# Antibody Fv variants against a DUF465 domain-containing protein

The target was a DUF465 domain-containing protein from Alphaproteobacteria.

Target sequence: MKDDSKPMSNSYEMKHEDVLRVELEVMRREHRDLDEAITALEAEGRADVLTIRRLKKQKLLLKDKIARIEDVLLPDIIA

Starting Fv, numbered sequentially along each chain: VH: QVQLVQSGAEVKKPGSSVKVSCKASGGTSDSLAVHWVRQAPGQGLEWMGEIILLVQKADYNQRFKGRVTITADESTSTAYMELSSLRSEDTAVYYCARTGDGISGLIPDIWGQGTLVTVSS VL: DIVMTQTPLSLSVTPGQPASISCRSSQSLVNSNGKNKVHWYLQKPGQSPQLLIYEASNRFSGVPDRFSGSGSGTDFTLKISRVEAEDVGVYYCMQDMKGPLTFGQGTKLEIK

In silico complex, binder last:
């Protein structure tokens, strides 16, 4: 039986980095899904203009949060 | 400069819940976390937990066994700590604290004024 | 949990004289980058705690240079070279090597 939990991180700092990395992947997946949904709605031409605008705003906010997490994790944290 | 202002003192009965607020004002920096620390009368400091603001994920001291909930509302720059199933031993001053600039981003360095919660019958 | 043990628990000092406070941890506080994850706070009477020293030896902004920290691994020391009246309060060490964050019991400093 393989133990998938894991890394050898016992430090408080590394636990924070692990949480950020997990959430970053969730957010990247959500951004991709949202982008695909917006593209499909625009291609059909039936979606309400305000709905598309709202979804695009959500996508932009998510992209911004992704970038902020990436800055914390990589390459170097600059104060 | 950043200040943390907490909600006012509360008197509670055993078995009830309390929710303490902590509002940041005066030029917010890029804090990574907000901590909650309590101090019973005449006693030392006890860490209750934290919330990582950027991802809205809380982590708790297991001593509280799920009685603590920590949340934050970025739109109002306010963090909250709720303690349920109150006991007389929960009588304490409750502090919020956040990380500041220019040090490792994870330890408390700016503290609120404290909120006295008294639990009595 | 990492236990932080301070000695002494109480200290009475003549103004102008030095003071020394010890903090010992139940586990090493050195992280993979060689940093000592121990910090010192002062809680003056009636006030919230304030950060004095971070990562064992770095003075926080605005802290007078009469405060210094030293140590490595499991043994750490806070020194005040010349105690002043404004230094009265309770001193705590705190570790952030492993969660939960834990504090020492506190050392109460009084003026003799």
């Amino acid at each position: 039986m393989k133990d998938d939990s894991k890394p050898m991180s016992n430090s408080y700092e590394m636990k924070h980095e692990d949480v950020l990395r997990v959430e970053l992947e969730v957010m990247r997946r959500e951004h991709r899904d949202l982008d695909e949904a917006i593209t499909a709605l625009e291609a059909e031409g039936r979606a309400d203009v305000l709905t598309i605008r709202r979804l695009k705003k959500q996508k932009l906010l998510l992209k911004d949060k992704i970038a902020r997490i990436e800055d914390v994790l990589l390459p170097d944290i600059i104060a | 400069q950043v200040q943390l202002v907490q909600s006012g003192a509360e008197v509670k009965k055993p078995g009830s819940s309390v929710k303490v607020s902590c509002k940041a004002s005066g030029g917010t920096s890029d804090s990574l976390a907000v901590h909650w620390v309590r101090q019973a009368p005449g006693q030392g400091l006890e860490w209750m937990g934290e919330i990582i603001l950027l991802v809205q994920k809380a982590d708790y001291n297991q001593r509280f066994k799920g009685r603590v909930t920590i949340t934050a509302d970025e739109s109002t720059s306010t963090a909250y700590m709720e303690l349920s199933s109150l006991r007389s031993e929960d009588t304490a001053v409750y502090y919020c604290a956040r990380t500041g600039d220019g040090i490792s981003g994870l330890i408390p360095d700016i503290w609120g004024q404290g909120t006295l919660v008294t639990v009595s019958s | 949990d990492i236990v932080m043990t301070q000695t002494p628990l109480s200290l009475s000092v003549t103004p102008g004289q030095p003071a020394s406070i010890s903090c010992r941890s139940s586990q090493s506080l050195v992280n993979s980058n060689g940093k000592n994850k121990v910090h010192w706070y002062l809680q003056k009477p009636g006030q919230s705690p304030q950060l004095l020293i971070y990562e064992a030896s770095n003075r926080f902004s605005g802290v007078p240079d009469r405060f210094s920290g030293s140590g490595s691994g499991t043994d750490f020391t806070l020194k005040i070279s010349r105690v002043e009246a404004e230094d009265v309060g309770v001193y705590y060490c705190m570790q952030d090597m492993k969660g939960p964050l834990t504090f020492g019991q506190g050392t109460k400093l009084e003026i003799k």

All structures and mutational effects were computed, and none was measured experimentally.

## Heavy-chain V55→P

The first candidate placed proline at heavy-chain V55, a CDR-H2 residue that lay against target L20, E23 and I69. With V55→P on the binder, predicted binding fell relative to the running best, here the starting design. No reliable pose was obtained. Proline restricts the backbone and lacks an amide hydrogen, so it may have distorted the loop that fitted valine against this largely nonpolar patch.

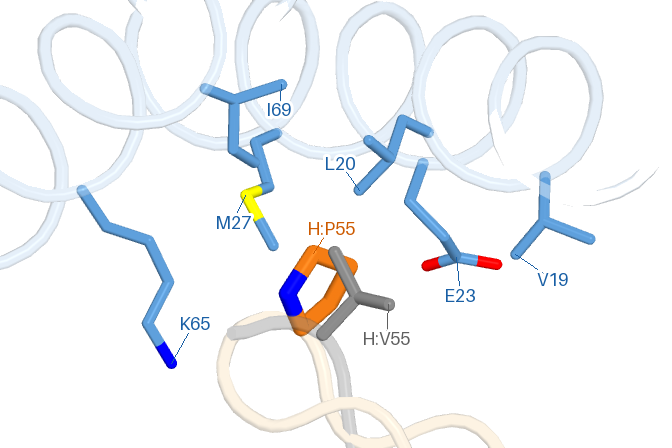
Heavy-chain V55→P overlaid on the earlier pose, with the old side chain gray, the new one orange, and target V19, L20, E23, M27, K65 and I69 blue. Here and below, any dashes link polar atoms that lie close in one sampled model; the text follows the consensus of the predictions, so the two can differ.

## Heavy-chain L54→V

Heavy-chain L54, which contacted target R68 and I69 from CDR-H2, was shortened to valine. Benchmarked against the running best, the variant ranked lower for predicted binding. Its placement on the target was uncertain. Both residues are hydrophobic, which suggested that leucine's longer reach toward the target helix mattered.

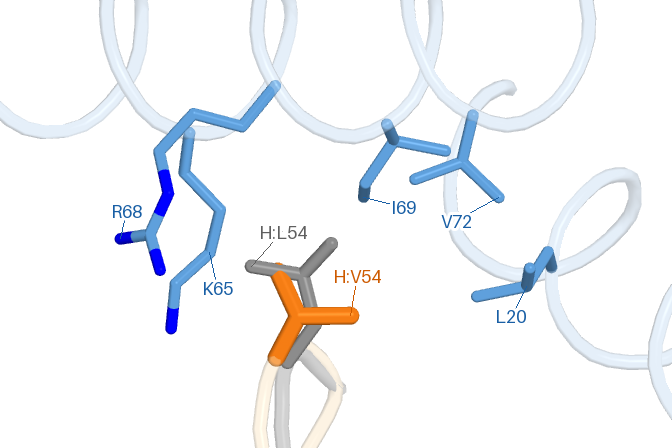
Heavy-chain L54→V overlaid on the earlier pose, with target L20, K65, R68, I69 and V72.

## Light-chain L101→Q

In CDR-L3, glutamine replaced light-chain L101, which rested against target Y12. The prediction was that L101→Q likely disfavored complex formation. New contacts could not be assigned, but a polar amide was probably a poor substitute for leucine's close, nonpolar fit against the aromatic ring.

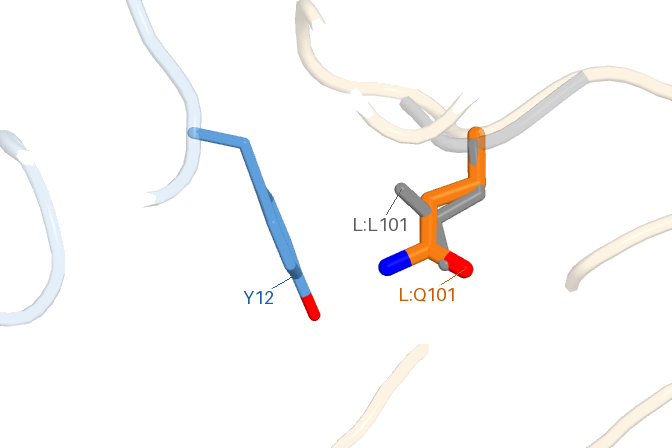
Light-chain L101→Q overlaid on the earlier pose, with target Y12.

## Heavy-chain G105→R

Heavy-chain G105 in CDR-H3, which had no persistent target contact, became arginine. The outcome was a large predicted stabilization of the complex, and this candidate became the running best. R105 formed a salt bridge with target E13, while light-chain K98 lost its contact with target N10. A long, positive side chain near the acidic E13 plausibly contributed, although replacing glycine may also have stiffened the loop.

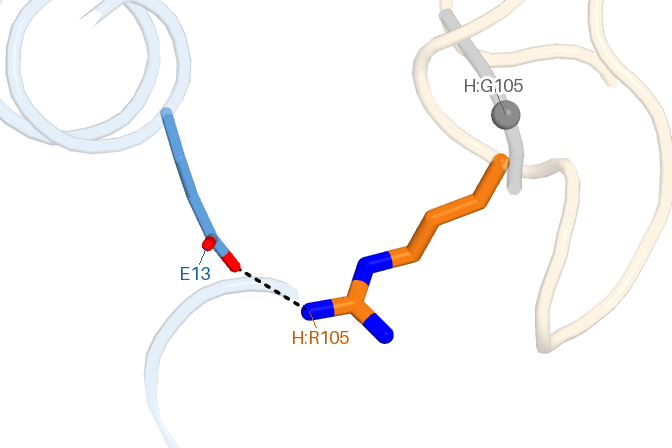
Heavy-chain G105→R with target E13.

## Light-chain L101→V

With heavy-chain R105 retained, light-chain L101, a partner of target Y12, was changed to valine. This mutation sent predicted binding sharply down from the running best. The complex could not be modelled with confidence. Together with the glutamine result, this implied that the site needed leucine's length and shape as well as its hydrophobicity.

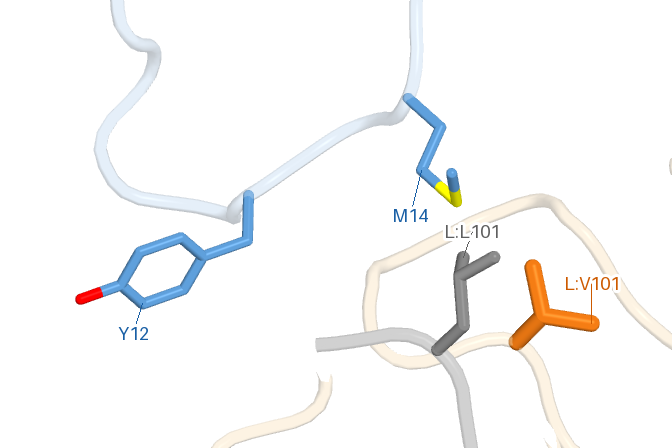
Light-chain L101→V with target Y12 and M14.

## Light-chain D96→F

Light-chain D96, another CDR-L3 residue touching target Y12, was replaced by phenylalanine. Compared with the running best, the variant ranked far lower for predicted binding. It gave no dependable pose. Although two aromatic rings can stack, the space beside Y12 was perhaps too tight or too polar for a second ring.

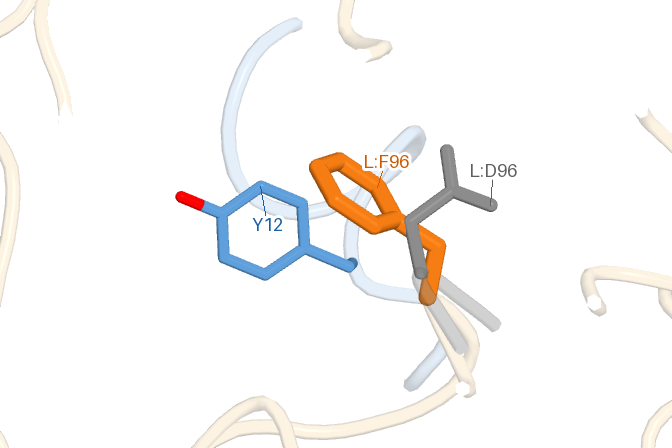
Light-chain D96→F with target Y12.

## Light-chain S32→V

Valine was introduced at light-chain S32, a CDR-L1 position without a lasting target contact. According to the calculations, S32→V likely left complex formation about unaffected, and serine was kept. Valine also made no consistent contact, so its added nonpolar surface presumably went unused.

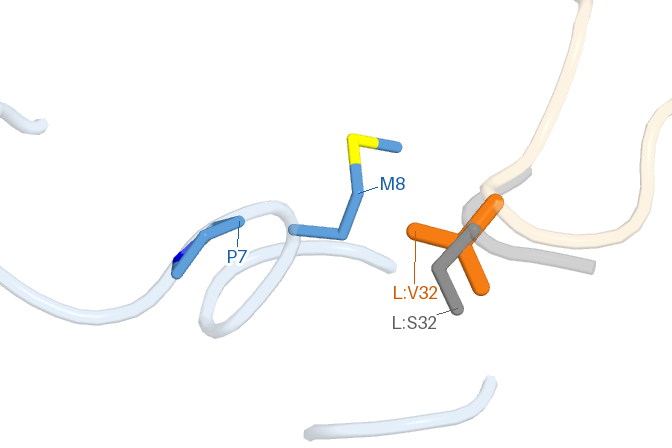
Light-chain S32→V with target P7 and M8.

## Heavy-chain L106→F

Phenylalanine replaced heavy-chain L106 in CDR-H3, which made a backbone hydrogen bond to target Y12 and lay against target E13 and H16. The result was a strong predicted destabilization of the complex. No trustworthy arrangement emerged. Leucine sat close to the target helix, where a larger, rigid ring may have disturbed both the packing and the hydrogen bond.

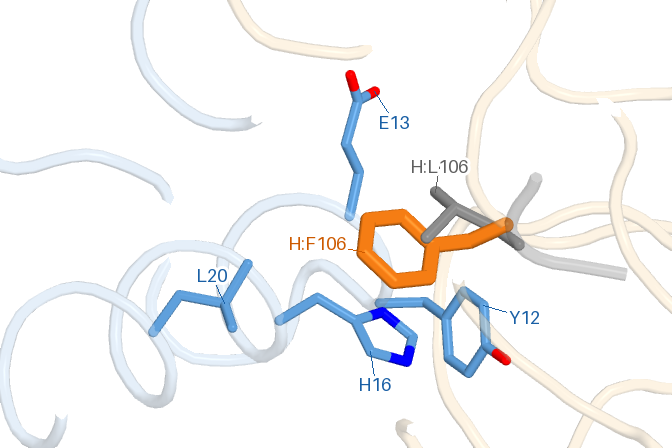
Heavy-chain L106→F with target Y12, E13, H16 and L20.

## Heavy-chain S29→F

Heavy-chain S29 in CDR-H1, which did not consistently reach the target, became phenylalanine. With S29→F, predicted binding stayed roughly flat, and the running best was unchanged. F29 likewise made no stable contact. Elsewhere, heavy-chain I103 gained contacts with target H16 and E17, and heavy-chain R105 lost its salt bridge to target E13. These shifts may have offset each other or simply reflected variation between models.

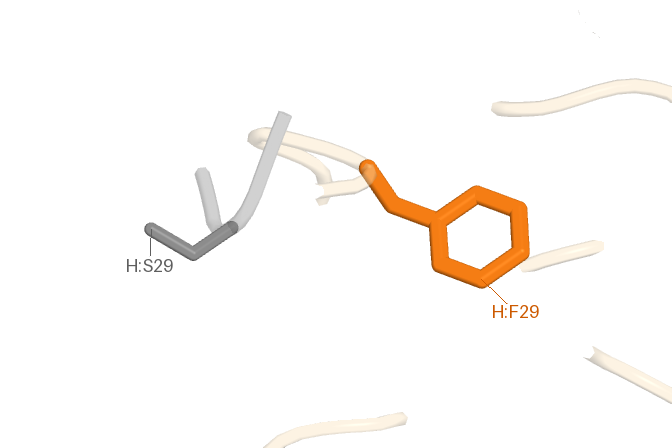
Heavy-chain S29→F, with the earlier binder overlaid on the new pose and no target residue near enough to draw.

## Heavy-chain L32→Y

Heavy-chain L32, a CDR-H1 residue touching target V72, was mutated to tyrosine. Benchmarked against the running best, the variant ranked higher for predicted binding and was carried forward. Y32 kept the V72 contact, extended to target H16 and L20, and hydrogen-bonded to H16. Its ring and hydroxyl probably suited a site where nonpolar residues adjoined a histidine.

Heavy-chain I103 also gained a contact with target E17. Meanwhile, heavy-chain E50 stopped packing against target H16, and the salt bridges from heavy-chain D59 to target K15 and from heavy-chain R105 to target E13 disappeared.

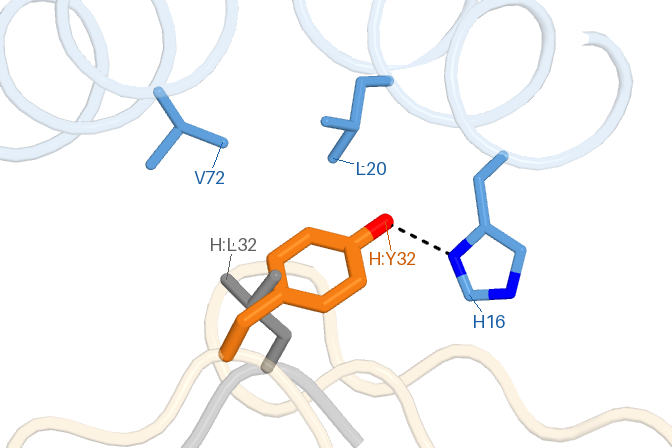
Heavy-chain L32→Y with target H16, L20 and V72.

## Heavy-chain V55→K

On the design carrying heavy-chain Y32 and R105, lysine replaced heavy-chain V55, which still contacted target L20, E23 and I69. V55→K was predicted to strongly disfavor complex formation. Its contacts remained unresolved. Despite the nearby acidic E23, a long, charged side chain probably fitted poorly against L20 and I69.

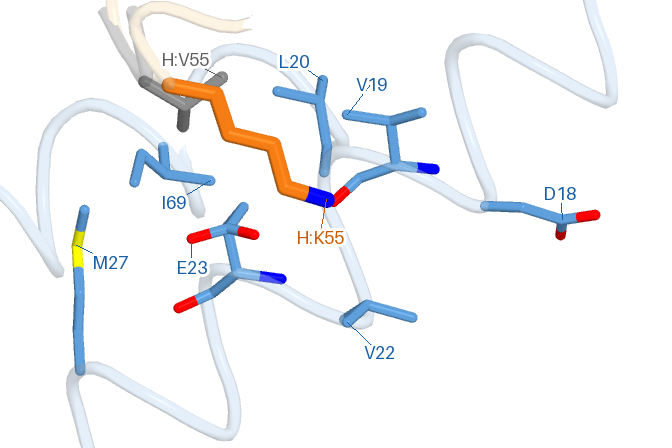
Heavy-chain V55→K overlaid on the earlier pose, with target residues including V19, L20, E23 and I69.

## Heavy-chain I52→Q

Heavy-chain I52 in CDR-H2, which sat against target H16 and V19, was exchanged for glutamine. The computed outcome was a much less stable complex. No pose was reliable enough to interpret, but a flexible, polar side chain would be expected to cover V19 less well than the branched hydrocarbon of isoleucine.

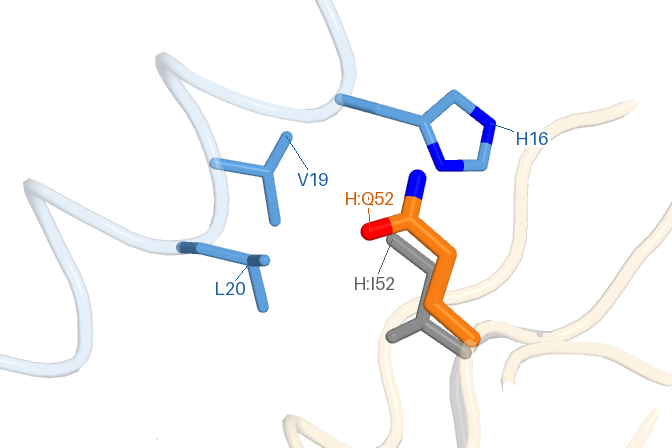
Heavy-chain I52→Q overlaid on the earlier pose, with target H16, V19 and L20.

## Heavy-chain E50→R

Arginine reversed the charge of heavy-chain E50, a CDR-H2 residue that hydrogen-bonded to target Y12 and H16 and also lay against Y12. With E50→R, predicted binding dropped far below that of the running best. The binder could not be confidently positioned. Arginine is larger than glutamate and donates hydrogen bonds where glutamate accepts them, so it probably could not preserve this arrangement.

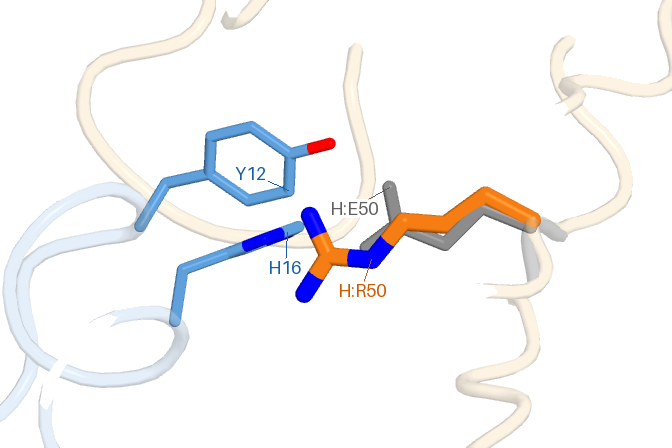
Heavy-chain E50→R overlaid on the earlier pose, with target Y12 and H16.

## Light-chain D96→N

Light-chain D96, in contact with target Y12, was converted to asparagine. Set against the running best, the variant ranked higher for predicted binding and took its place. N96 touched Y12 as aspartate had, so the contacts alone did not explain the gain. A neutral residue of similar size may have been less costly to bury, while avoiding the bulk of phenylalanine.

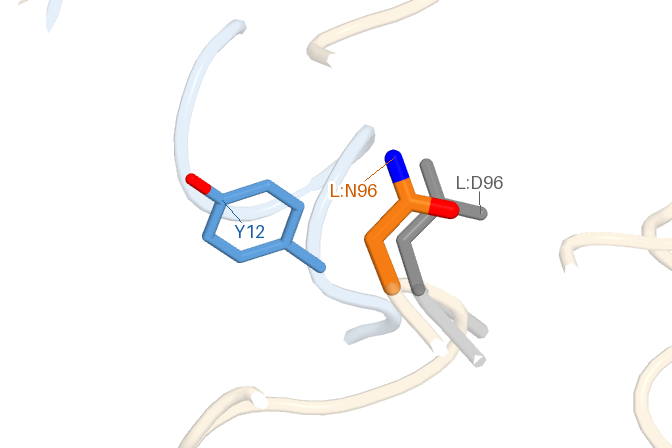
Light-chain D96→N with target Y12.

## Light-chain L101→K

With light-chain N96 in place, lysine was substituted for light-chain L101, still adjacent to target Y12. The modelling indicated that L101→K likely disfavored complex formation by a wide margin. No credible pose resulted. A charge beside the ring was probably costly, and all three substitutions here were consistent with a need for a leucine-sized nonpolar group.

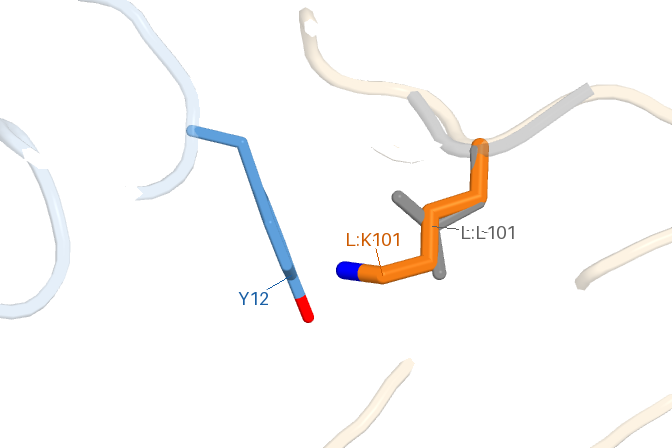
Light-chain L101→K overlaid on the earlier pose, with target Y12.

## Heavy-chain I103→V

Heavy-chain I103 in CDR-H3, which touched target E17, was trimmed to valine. The mutation left the predicted stability of the complex essentially unchanged, and isoleucine was retained. V103 had no persistent target contact, suggesting that the E17 contact contributed little.

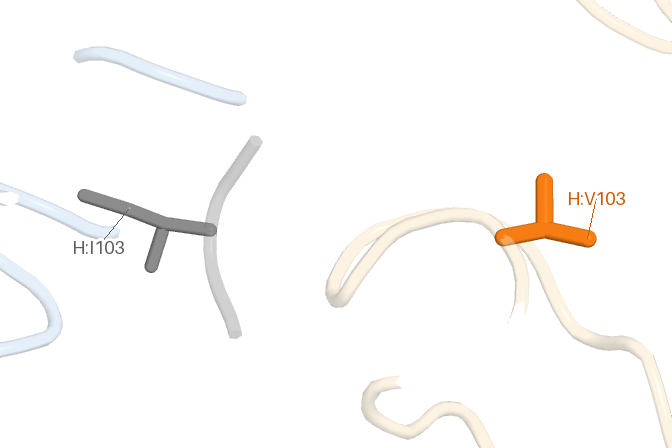
Heavy-chain I103→V, with the earlier binder overlaid on the new pose and no target residue near enough to draw.

## Heavy-chain L32→Y/G105→R with light-chain D96→N

The best design overall combined these three mutations. It ranked far above the start for predicted binding, and its interface was modelled with moderate confidence.

Final sequence: VH: QVQLVQSGAEVKKPGSSVKVSCKASGGTSDSYAVHWVRQAPGQGLEWMGEIILLVQKADYNQRFKGRVTITADESTSTAYMELSSLRSEDTAVYYCARTGDGISRLIPDIWGQGTLVTVSS VL: DIVMTQTPLSLSVTPGQPASISCRSSQSLVNSNGKNKVHWYLQKPGQSPQLLIYEASNRFSGVPDRFSGSGSGTDFTLKISRVEAEDVGVYYCMQNMKGPLTFGQGTKLEIK

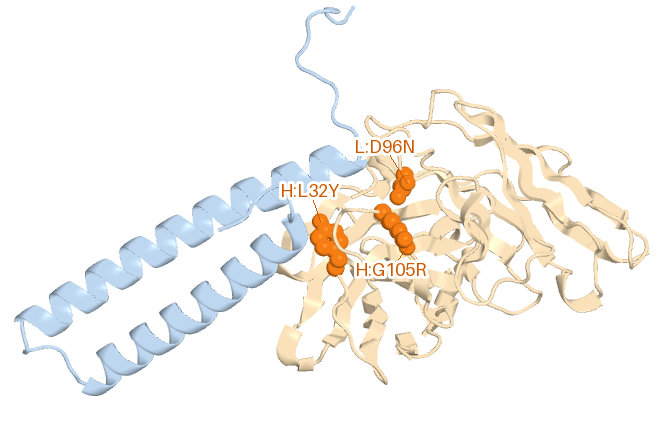
The whole final complex, with the target pale blue, the binder pale orange and the side chains that differ from the start as orange spheres.

## What the predictions favored

The predictions favored a binder fitted closely around target Y12 and H16. At Y12, they preferred leucine at light-chain 101 and a small, neutral amide at light-chain 96, alongside a backbone hydrogen bond from light-chain M97. The carboxylate of heavy-chain E50 hydrogen-bonded to both target residues, the aliphatic heavy-chain L106 lay against both, and heavy-chain Y32 offered H16 a ring and a hydroxyl. Branched hydrophobic side chains at heavy-chain I52, L54 and V55 were preferred over the patch formed by target V19, L20 and I69.

Complementary charges bordered this core, with heavy-chain K57 and D59 pairing with target E23 and K15 in the final model, although neither was varied. Arginine was strongly favored over glycine at heavy-chain 105, but its salt bridge to target E13 did not persist, leaving the reason uncertain.

Mutations at heavy-chain 29 and 103 and light-chain 32 made little predicted difference. The changes to avoid were shortening the core hydrophobic residues, replacing them with polar or charged residues or proline, reversing the charge of heavy-chain E50, and placing phenylalanine at heavy-chain 106 or light-chain 96.